The starting design is a 93-residue helical minibinder directed at an ABM domain-containing protein from Bacillales.

Target: MIIIHAYLVVDPKHREEFLTLSKSIVEGSQAEEGNITYRLFEESDQPNSFVIVERWKDQAAVDFHNQTAHFLNFVGQVPALVLEPVNAEVYEVVDN

Starting design: SEREKLEKKLEKAIKKFVKELKKELKKVEKKLSKEGQKAREELLKFVKKLGPKNLSEDVLNELWPKYFGKIPELQMNKELQEAFFEVKRILRQ

Modelled complex:
Amino acid sequence: MIIIHAYLVVDPKHREEFLTLSKSIVEGSQAEEGNITYRLFEESDQPNSFVIVERWKDQAAVDFHNQTAHFLNFVGQVPALVLEPVNAEVYEVVDN
Amino acid sequence: SEREKLEKKLEKAIKKFVKELKKELKKVEKKLSKEGQKAREELLKFVKKLGPKNLSEDVLNELWPKYFGKIPELQMNKELQEAFFEVKRILRQ
């Protein structure tokens, strides 16, 4: 299982555009066979500080996701909406 | 002055961004789709004119949906993103 935490610091003036854009990647990712979970959260006391919490079956599922239209559309537009590069932390969880 | 220091800092950051962009575009130029080749040509023409006096944050931000969105090979490049966001950070000061 692969866990990804993608941290985003969204420019307040682009908040609504970001939320609209994120809806398509959330819905598209949740429809992928290899996706376990895909959820967008906002930090409660830090408006416009977001994390996408992702769980994927394996690396092949992640590699497929990175080729999807909804992923490529998101990564091609999001840099205009954020104040710093997206910070992705990737963890591999081994089976017991 | 502080404006002159900021303008020189911005000019240096723009040059670094353009240099990194040209380097990465050259690495992928033979792999680009027809749409990607057109976007590459327009992007190179656009960045030739960039300087601290004609670049705003809004203009900088348009690069991603307008050009980089059509060149997937660049979208995940860490060095290019770092250079882009350094320019953005200075423009926001």

The binder rests its third, fourth and fifth helices against a target helix spanning Phe71 to Ala80 and the loop that follows, Val82 to Val86. Binder residues Trp64, Gln75, Met76, Phe84 and Phe85 cover this largely nonpolar surface, while Asn61 and Lys88 hydrogen-bond to its backbone. At one edge, the binder's Glu57, Asp58 and Arg92 meet a second target loop bearing Asp11 and Lys13.

All structures and binding outcomes here are predictions from computer-built complexes, not measurements. Each trial alters the incumbent, the best design so far, and is compared with it.

The first trial is N61H/K88E. The binder's Asn61 packs against the target's Ala80 and hydrogen-bonds to its backbone, and Lys88 bonds to the backbone of target Pro79 and Val82. The variant is predicted to bind far more loosely. No reliable binding mode emerges. Glutamate cannot donate hydrogen bonds to backbone carbonyls as lysine can, a plausible cause, although the histidine may share the blame.

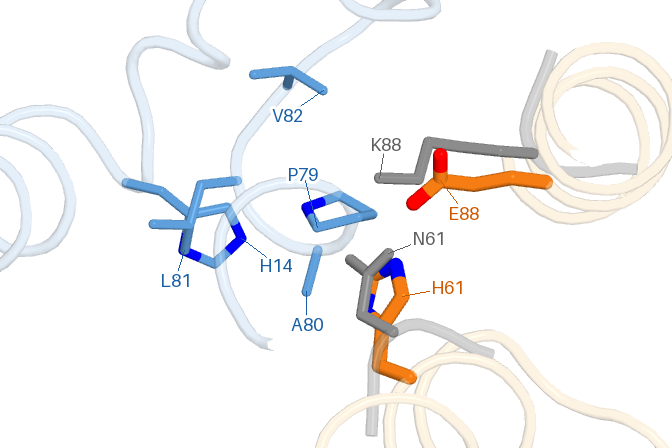
N61H/K88E near target Pro79, Ala80 and Val82, with old side chains in gray, new ones in orange and target residues in blue. Throughout, dashed lines are the polar contacts of just the one model drawn; some don't hold up in repeat predictions, and the text doesn't count them.

N61K/W64Y replaces the same asparagine along with Trp64, which lies on the target's Gly76 and Pro79. Were the binder to take on this pair, the predicted result would be a loss of binding. Lys61 reaches target His14 and Glu17 but gives up the backbone bond to Ala80. Tyr64 bonds to target Asn73 and packs on Gly76 and Gln77, leaving Pro79. The new contacts apparently do not repay the loss of the old.

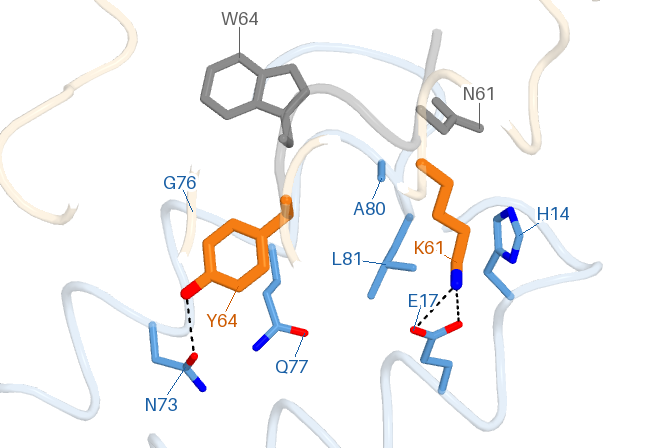
N61K/W64Y with target His14, Glu17, Asn73, Gly76, Gln77 and Ala80.

R92K alters a binder arginine that forms a salt bridge with the target's Asp11 and packs against its Leu83. Following this substitution, the modelled binding is much weaker. Lysine keeps both contacts but sits near the target's like-charged Lys13, and the binder's Asp58 and Gln75 lose their contacts. Positive charge alone seems insufficient; arginine's reach and broad guanidinium group may matter.

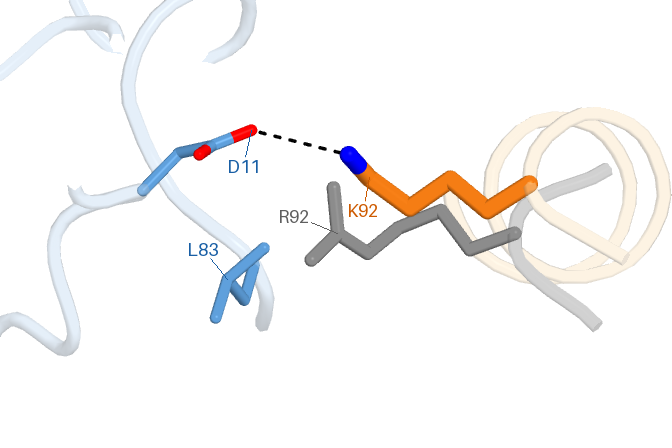
R92K beside target Asp11 and Leu83.

E57K/F85A changes Glu57, which pairs with the target's Lys13 close to Asp11, and Phe85, which spans target Pro79 and Val82 through Pro85. The computed outcome is a large loss, and the complex has no dependable arrangement. Alanine would leave a broad nonpolar patch uncovered, and lysine would face another lysine. Either could be responsible.

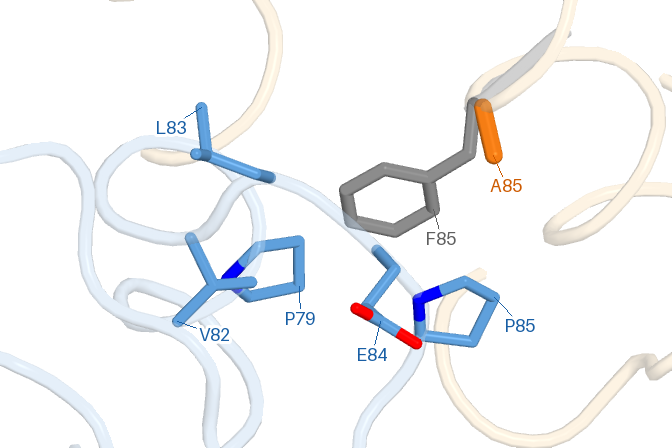
F85A, with the variant overlaid on the earlier design's pose, against target Pro79 and Val82 through Pro85.

D58W replaces the binder's other salt-bridge partner for target Lys13. The predicted fit is far worse than the incumbent's. With no credible placement to inspect, the cause is uncertain, but a bulky indole may be hard to accommodate at this polar edge.

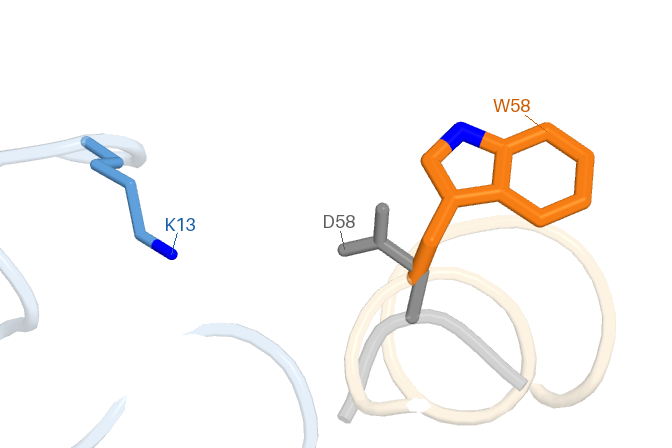
D58W near target Lys13.

P65A/P72R removes two binder prolines: Pro65 grazes the target's Gly76, Gln77 and Ala80, and Pro72 grazes its Leu72. The pair likely makes the binder neither tighter nor looser. The backbone of Ala65 bonds to target Gln77 and Trp64 gains a bond to Gly76, while Arg72 only brushes target Asn73. The binder's Met76 loses its packing, so gains and losses may cancel. The starting design remains the incumbent.

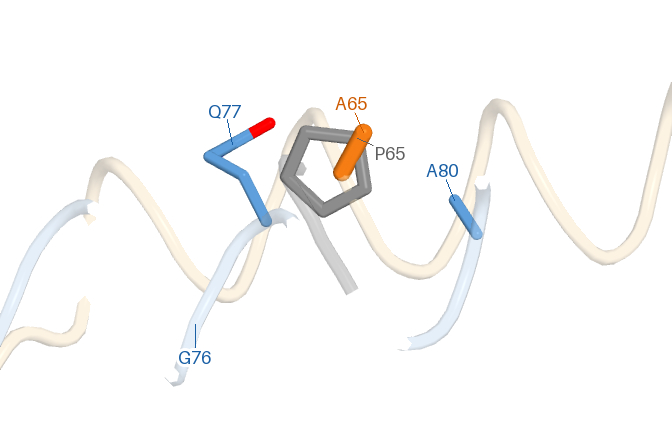
P65A beside target Gly76, Gln77 and Ala80.

Q75M changes a binder glutamine that rests on the target's Val75 and Gly76. This variant is predicted to bind more tightly. Methionine keeps both contacts and adds target Leu72, and its flexible, nonpolar chain probably suits this face of the helix better than an amide does. The gain comes even though binder Asp58 loses its salt bridge. Q75M is carried forward.

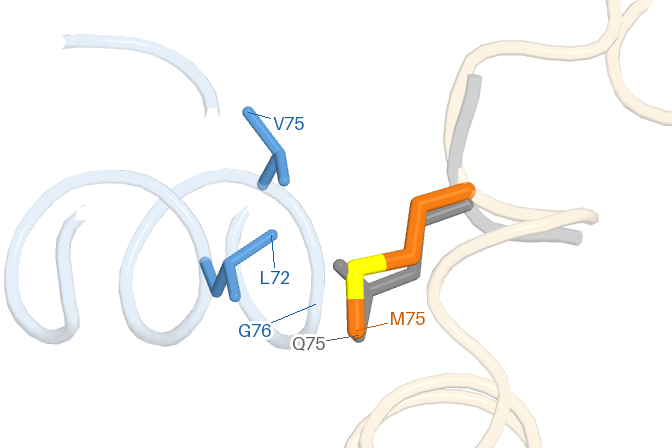
Q75M against target Leu72, Val75 and Gly76.

Q81E puts a charge on binder Gln81, which lightly touches the target's Pro79 and Pro85. Adopting it would be expected to cost binding. Glu81 packs against target Pro85, but the binder's Met75 leaves Leu72 and its Met76 leaves Phe71. In this background, closer contact with the loop may come at the expense of contact with the helix.

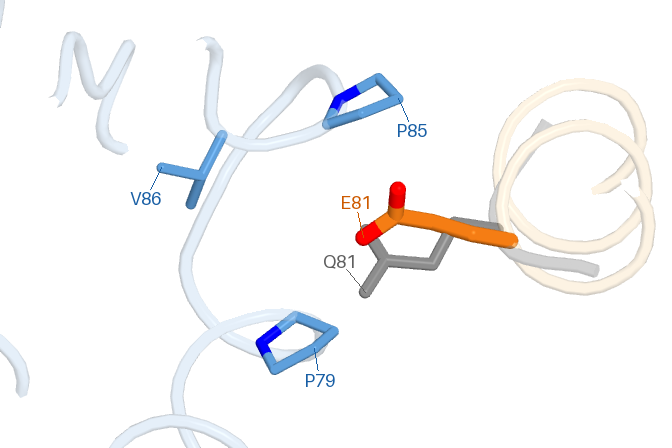
Q81E with target Pro79, Pro85 and Val86.

E57H/F84H places histidines at Glu57, the partner of target Lys13, and at Phe84, which packs on target Pro79. With these substitutions, predicted binding is far weaker. His57 makes no lasting contact and His84 only skims Pro79. The binder also loses the Asn61 backbone bond and the packing of Trp64 on Gly76 and Met75 on Leu72, suggesting a disturbance across the site that cannot be assigned to either histidine.

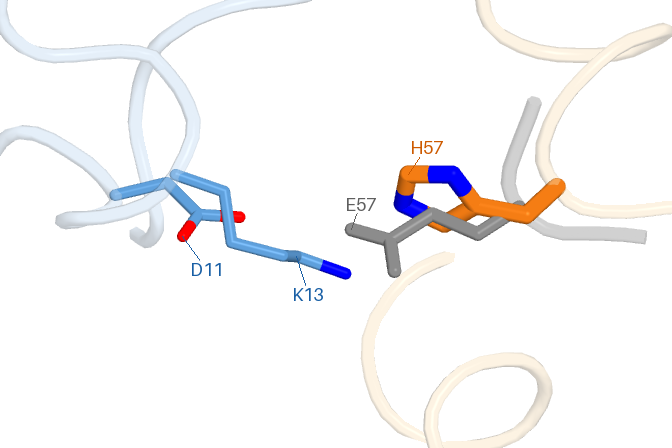
E57H near target Asp11 and Lys13.

E57F changes only the glutamate that lies between the target's Asp11 and Lys13. The computed outcome is a severe loss, with no convincing bound arrangement. A large hydrophobic ring is probably ill-suited to a place between two charged side chains, where it can pair with neither.

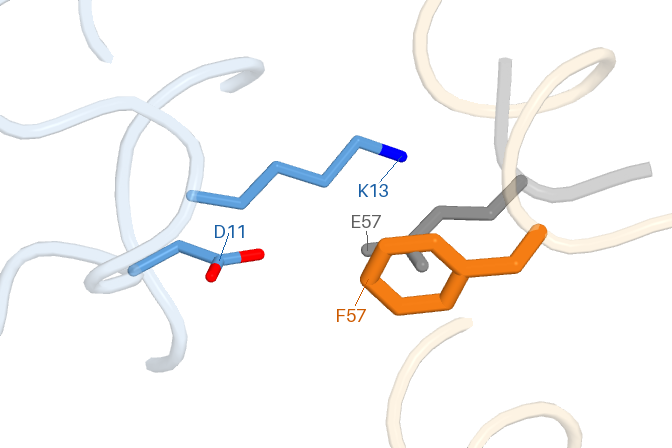
E57F near target Asp11 and Lys13.

W64H shrinks the binder ring that covers target Gly76 and Pro79. Modelled binding is much poorer than the incumbent's. Histidine retains only Pro79, while Asn61 loses its backbone bond and Met75 slips off target Leu72. Glycine leaves the surface of a helix open, and tryptophan appears broad enough to cover both that opening and the proline, which neither histidine nor the earlier tyrosine does.

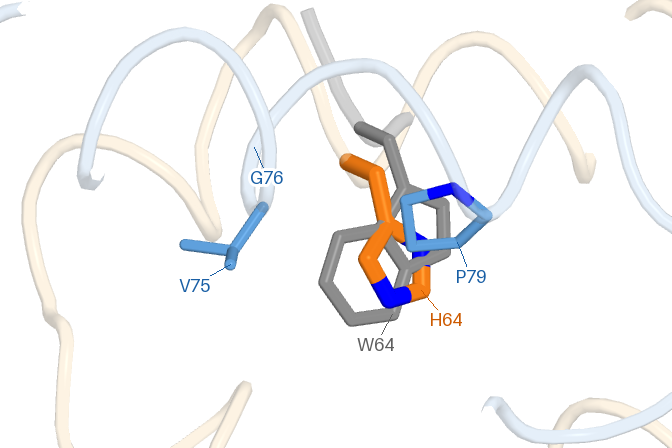
W64H against target Val75, Gly76 and Pro79.

P65V/A83K changes binder Pro65, now just brushing target Gly76, and binder Ala83, which has no consistent target contact. The pair likely makes a tighter binder. Val65 lightly touches target Gly76, Gln77 and Ala80, and neighbouring Trp64 gains a hydrogen bond to the Gly76 backbone. Lys83 stays clear of the target. Valine may help seat the tryptophan, but the trial does not separate the two substitutions. Both enter the incumbent.

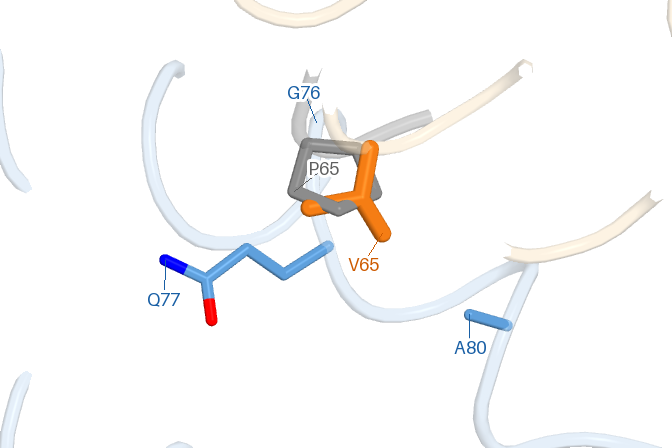
P65V beside target Gly76, Gln77 and Ala80.

E57S shortens Glu57, which in this incumbent lies near the target's Asp11 without a salt bridge to Lys13. The expected result is a loss of binding. Serine makes no steady contact, binder Arg92 trades its salt bridge with Asp11 for a backbone bond to target Leu83, and Phe84 leaves Pro79. Although it sits near a like charge, the glutamate may help organise this charged edge, perhaps by positioning the arginine.

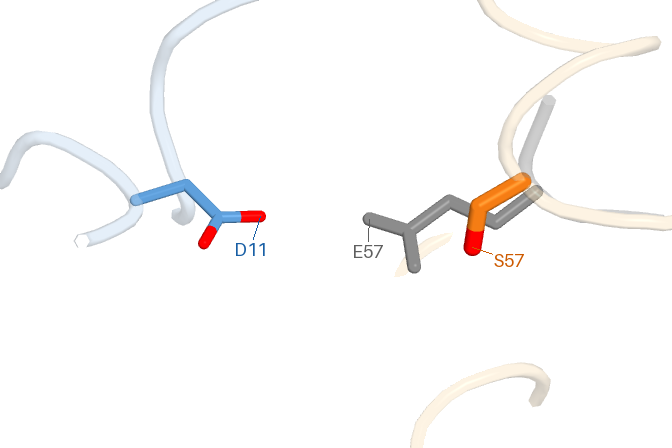
E57S near target Asp11.

L21I/Q81E combines a change at Leu21, in the binder's first helix and without steady target contact, with one at Gln81, which now grazes only target Pro85. Following these substitutions, the binder is predicted to bind more strongly. Glu81 packs on Pro85, Ile21 remains off the interface, and the binder's two methionines each shed a contact. The contacts do not explain the gain. Since Q81E alone was unfavorable earlier, the difference may lie with Ile21 or with the intervening P65V/A83K. The pair is retained.

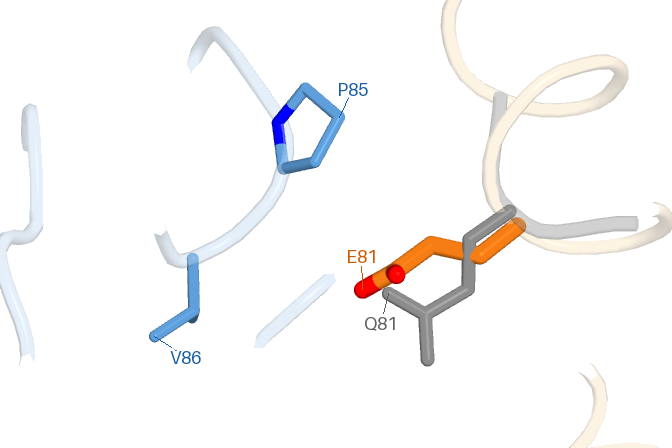
Q81E with target Pro85 and Val86.

D58Q neutralises binder Asp58, by now only in glancing contact with target Lys13. Computed binding is essentially unchanged. Gln58 has no persistent contact, and binder Glu57 resumes its salt bridge with Lys13. The charge at position 58 thus seems dispensable here, which points to bulk or hydrophobicity as the trouble with tryptophan. The incumbent keeps its aspartate.

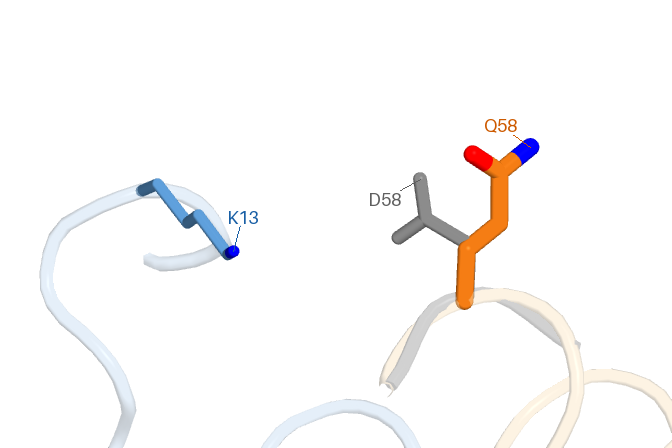
D58Q near target Lys13.

F85Y/R92M alters Phe85, spread over target Pro79 and Val82 through Pro85, and Arg92, which engages target Asp11 and Leu83. The predicted binding is worse than the incumbent's. Tyr85 keeps most of the ring's contacts but loses Leu83, which Met92 scarcely reaches. The salt bridge to Asp11 disappears, as does the packing of binder Glu81. Loosening both holds on Leu83 and removing the ion pair probably account for the decline.

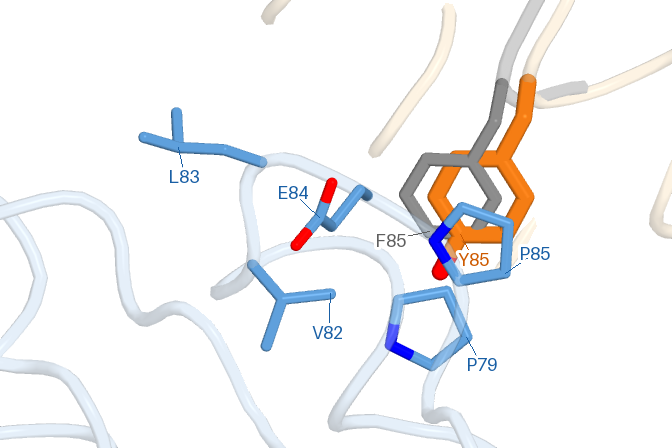
F85Y against target Pro79 and Val82 through Pro85.

K88Y/R92K replaces Lys88, the donor to the backbone of target Pro79 and Val82, together with Arg92, the partner of target Asp11 and Leu83. The pair likely makes a far looser binder. No trustworthy complex is obtained. Tyrosine is unlikely to bridge two carbonyls as an ammonium group can, but R92K was already very costly alone, so the tyrosine's share is unknown.

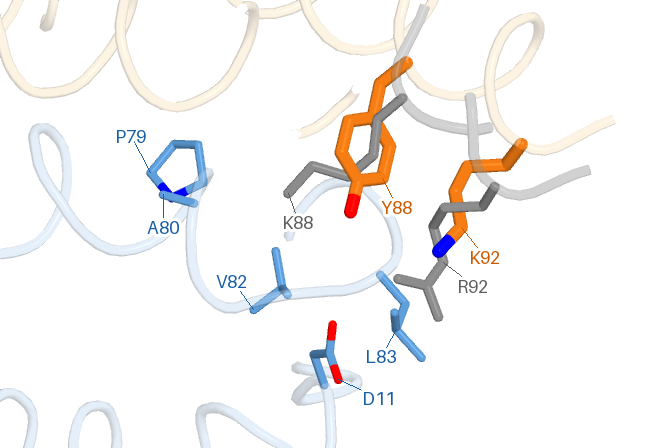
K88Y/R92K with target Asp11, Pro79, Val82 and Leu83.

V65A trims the binder valine that brushes target Gly76, Gln77 and Ala80. This variant is predicted to bind more loosely. Ala65 forms a backbone hydrogen bond to Gln77, but Trp64 no longer packs on Gly76. This single substitution shows a preference for valine over alanine, possibly because the branched side chain supports its neighbour's fit.

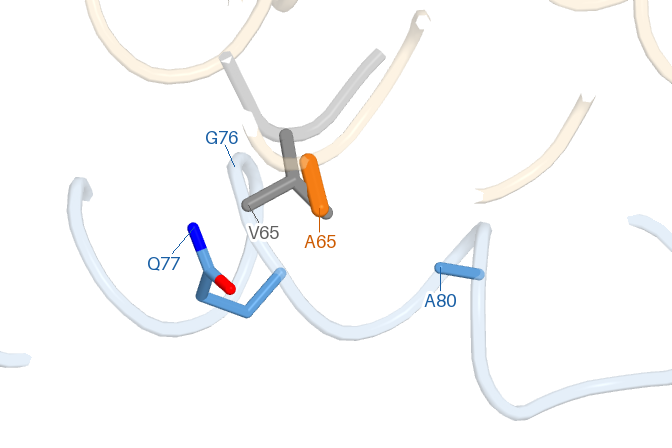
V65A beside target Gly76, Gln77 and Ala80.

The best design overall carries L21I/P65V/Q75M/Q81E/A83K. It is predicted to bind far better than the starting design, and its interface is modelled with confidence.

Final design: SEREKLEKKLEKAIKKFVKEIKKELKKVEKKLSKEGQKAREELLKFVKKLGPKNLSEDVLNELWVKYFGKIPELMMNKELEEKFFEVKRILRQ

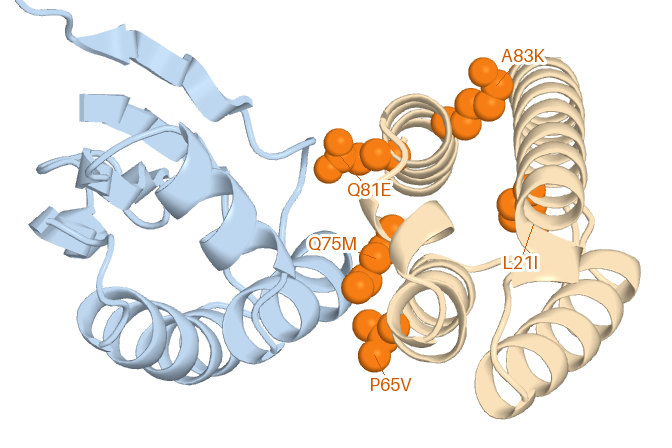
The whole final complex, with the target in pale blue, the binder in pale orange and side chains that differ from the start as orange spheres.

The predictions favor broad nonpolar coverage of the target's helix and adjoining loop. On the binder, that means tryptophan at 64 over Gly76 and Pro79, valine rather than alanine beside it at 65, and methionine at 75 against Leu72 and Val75. The binder's Met76 covers target Phe71, and its phenylalanines at 84 and 85 cover Pro79 and the loop, although these three were never varied alone. Binder Glu81 rests on target Pro85, but its value depends on the accompanying sequence.

Around this core, the predictions favor hydrogen-bond donors for the target's exposed backbone: asparagine at binder position 61 for Ala80, and lysine at 88 for Pro79 and Val82, both judged only from paired substitutions. The charged edge at target Asp11 and Lys13 is best served by arginine at 92 and glutamate at 57, while position 58 accepts aspartate or glutamine. The changes to avoid are bulky aromatics at 57 or 58, serine at 57, a smaller ring at 64, and lysine in place of arginine at 92.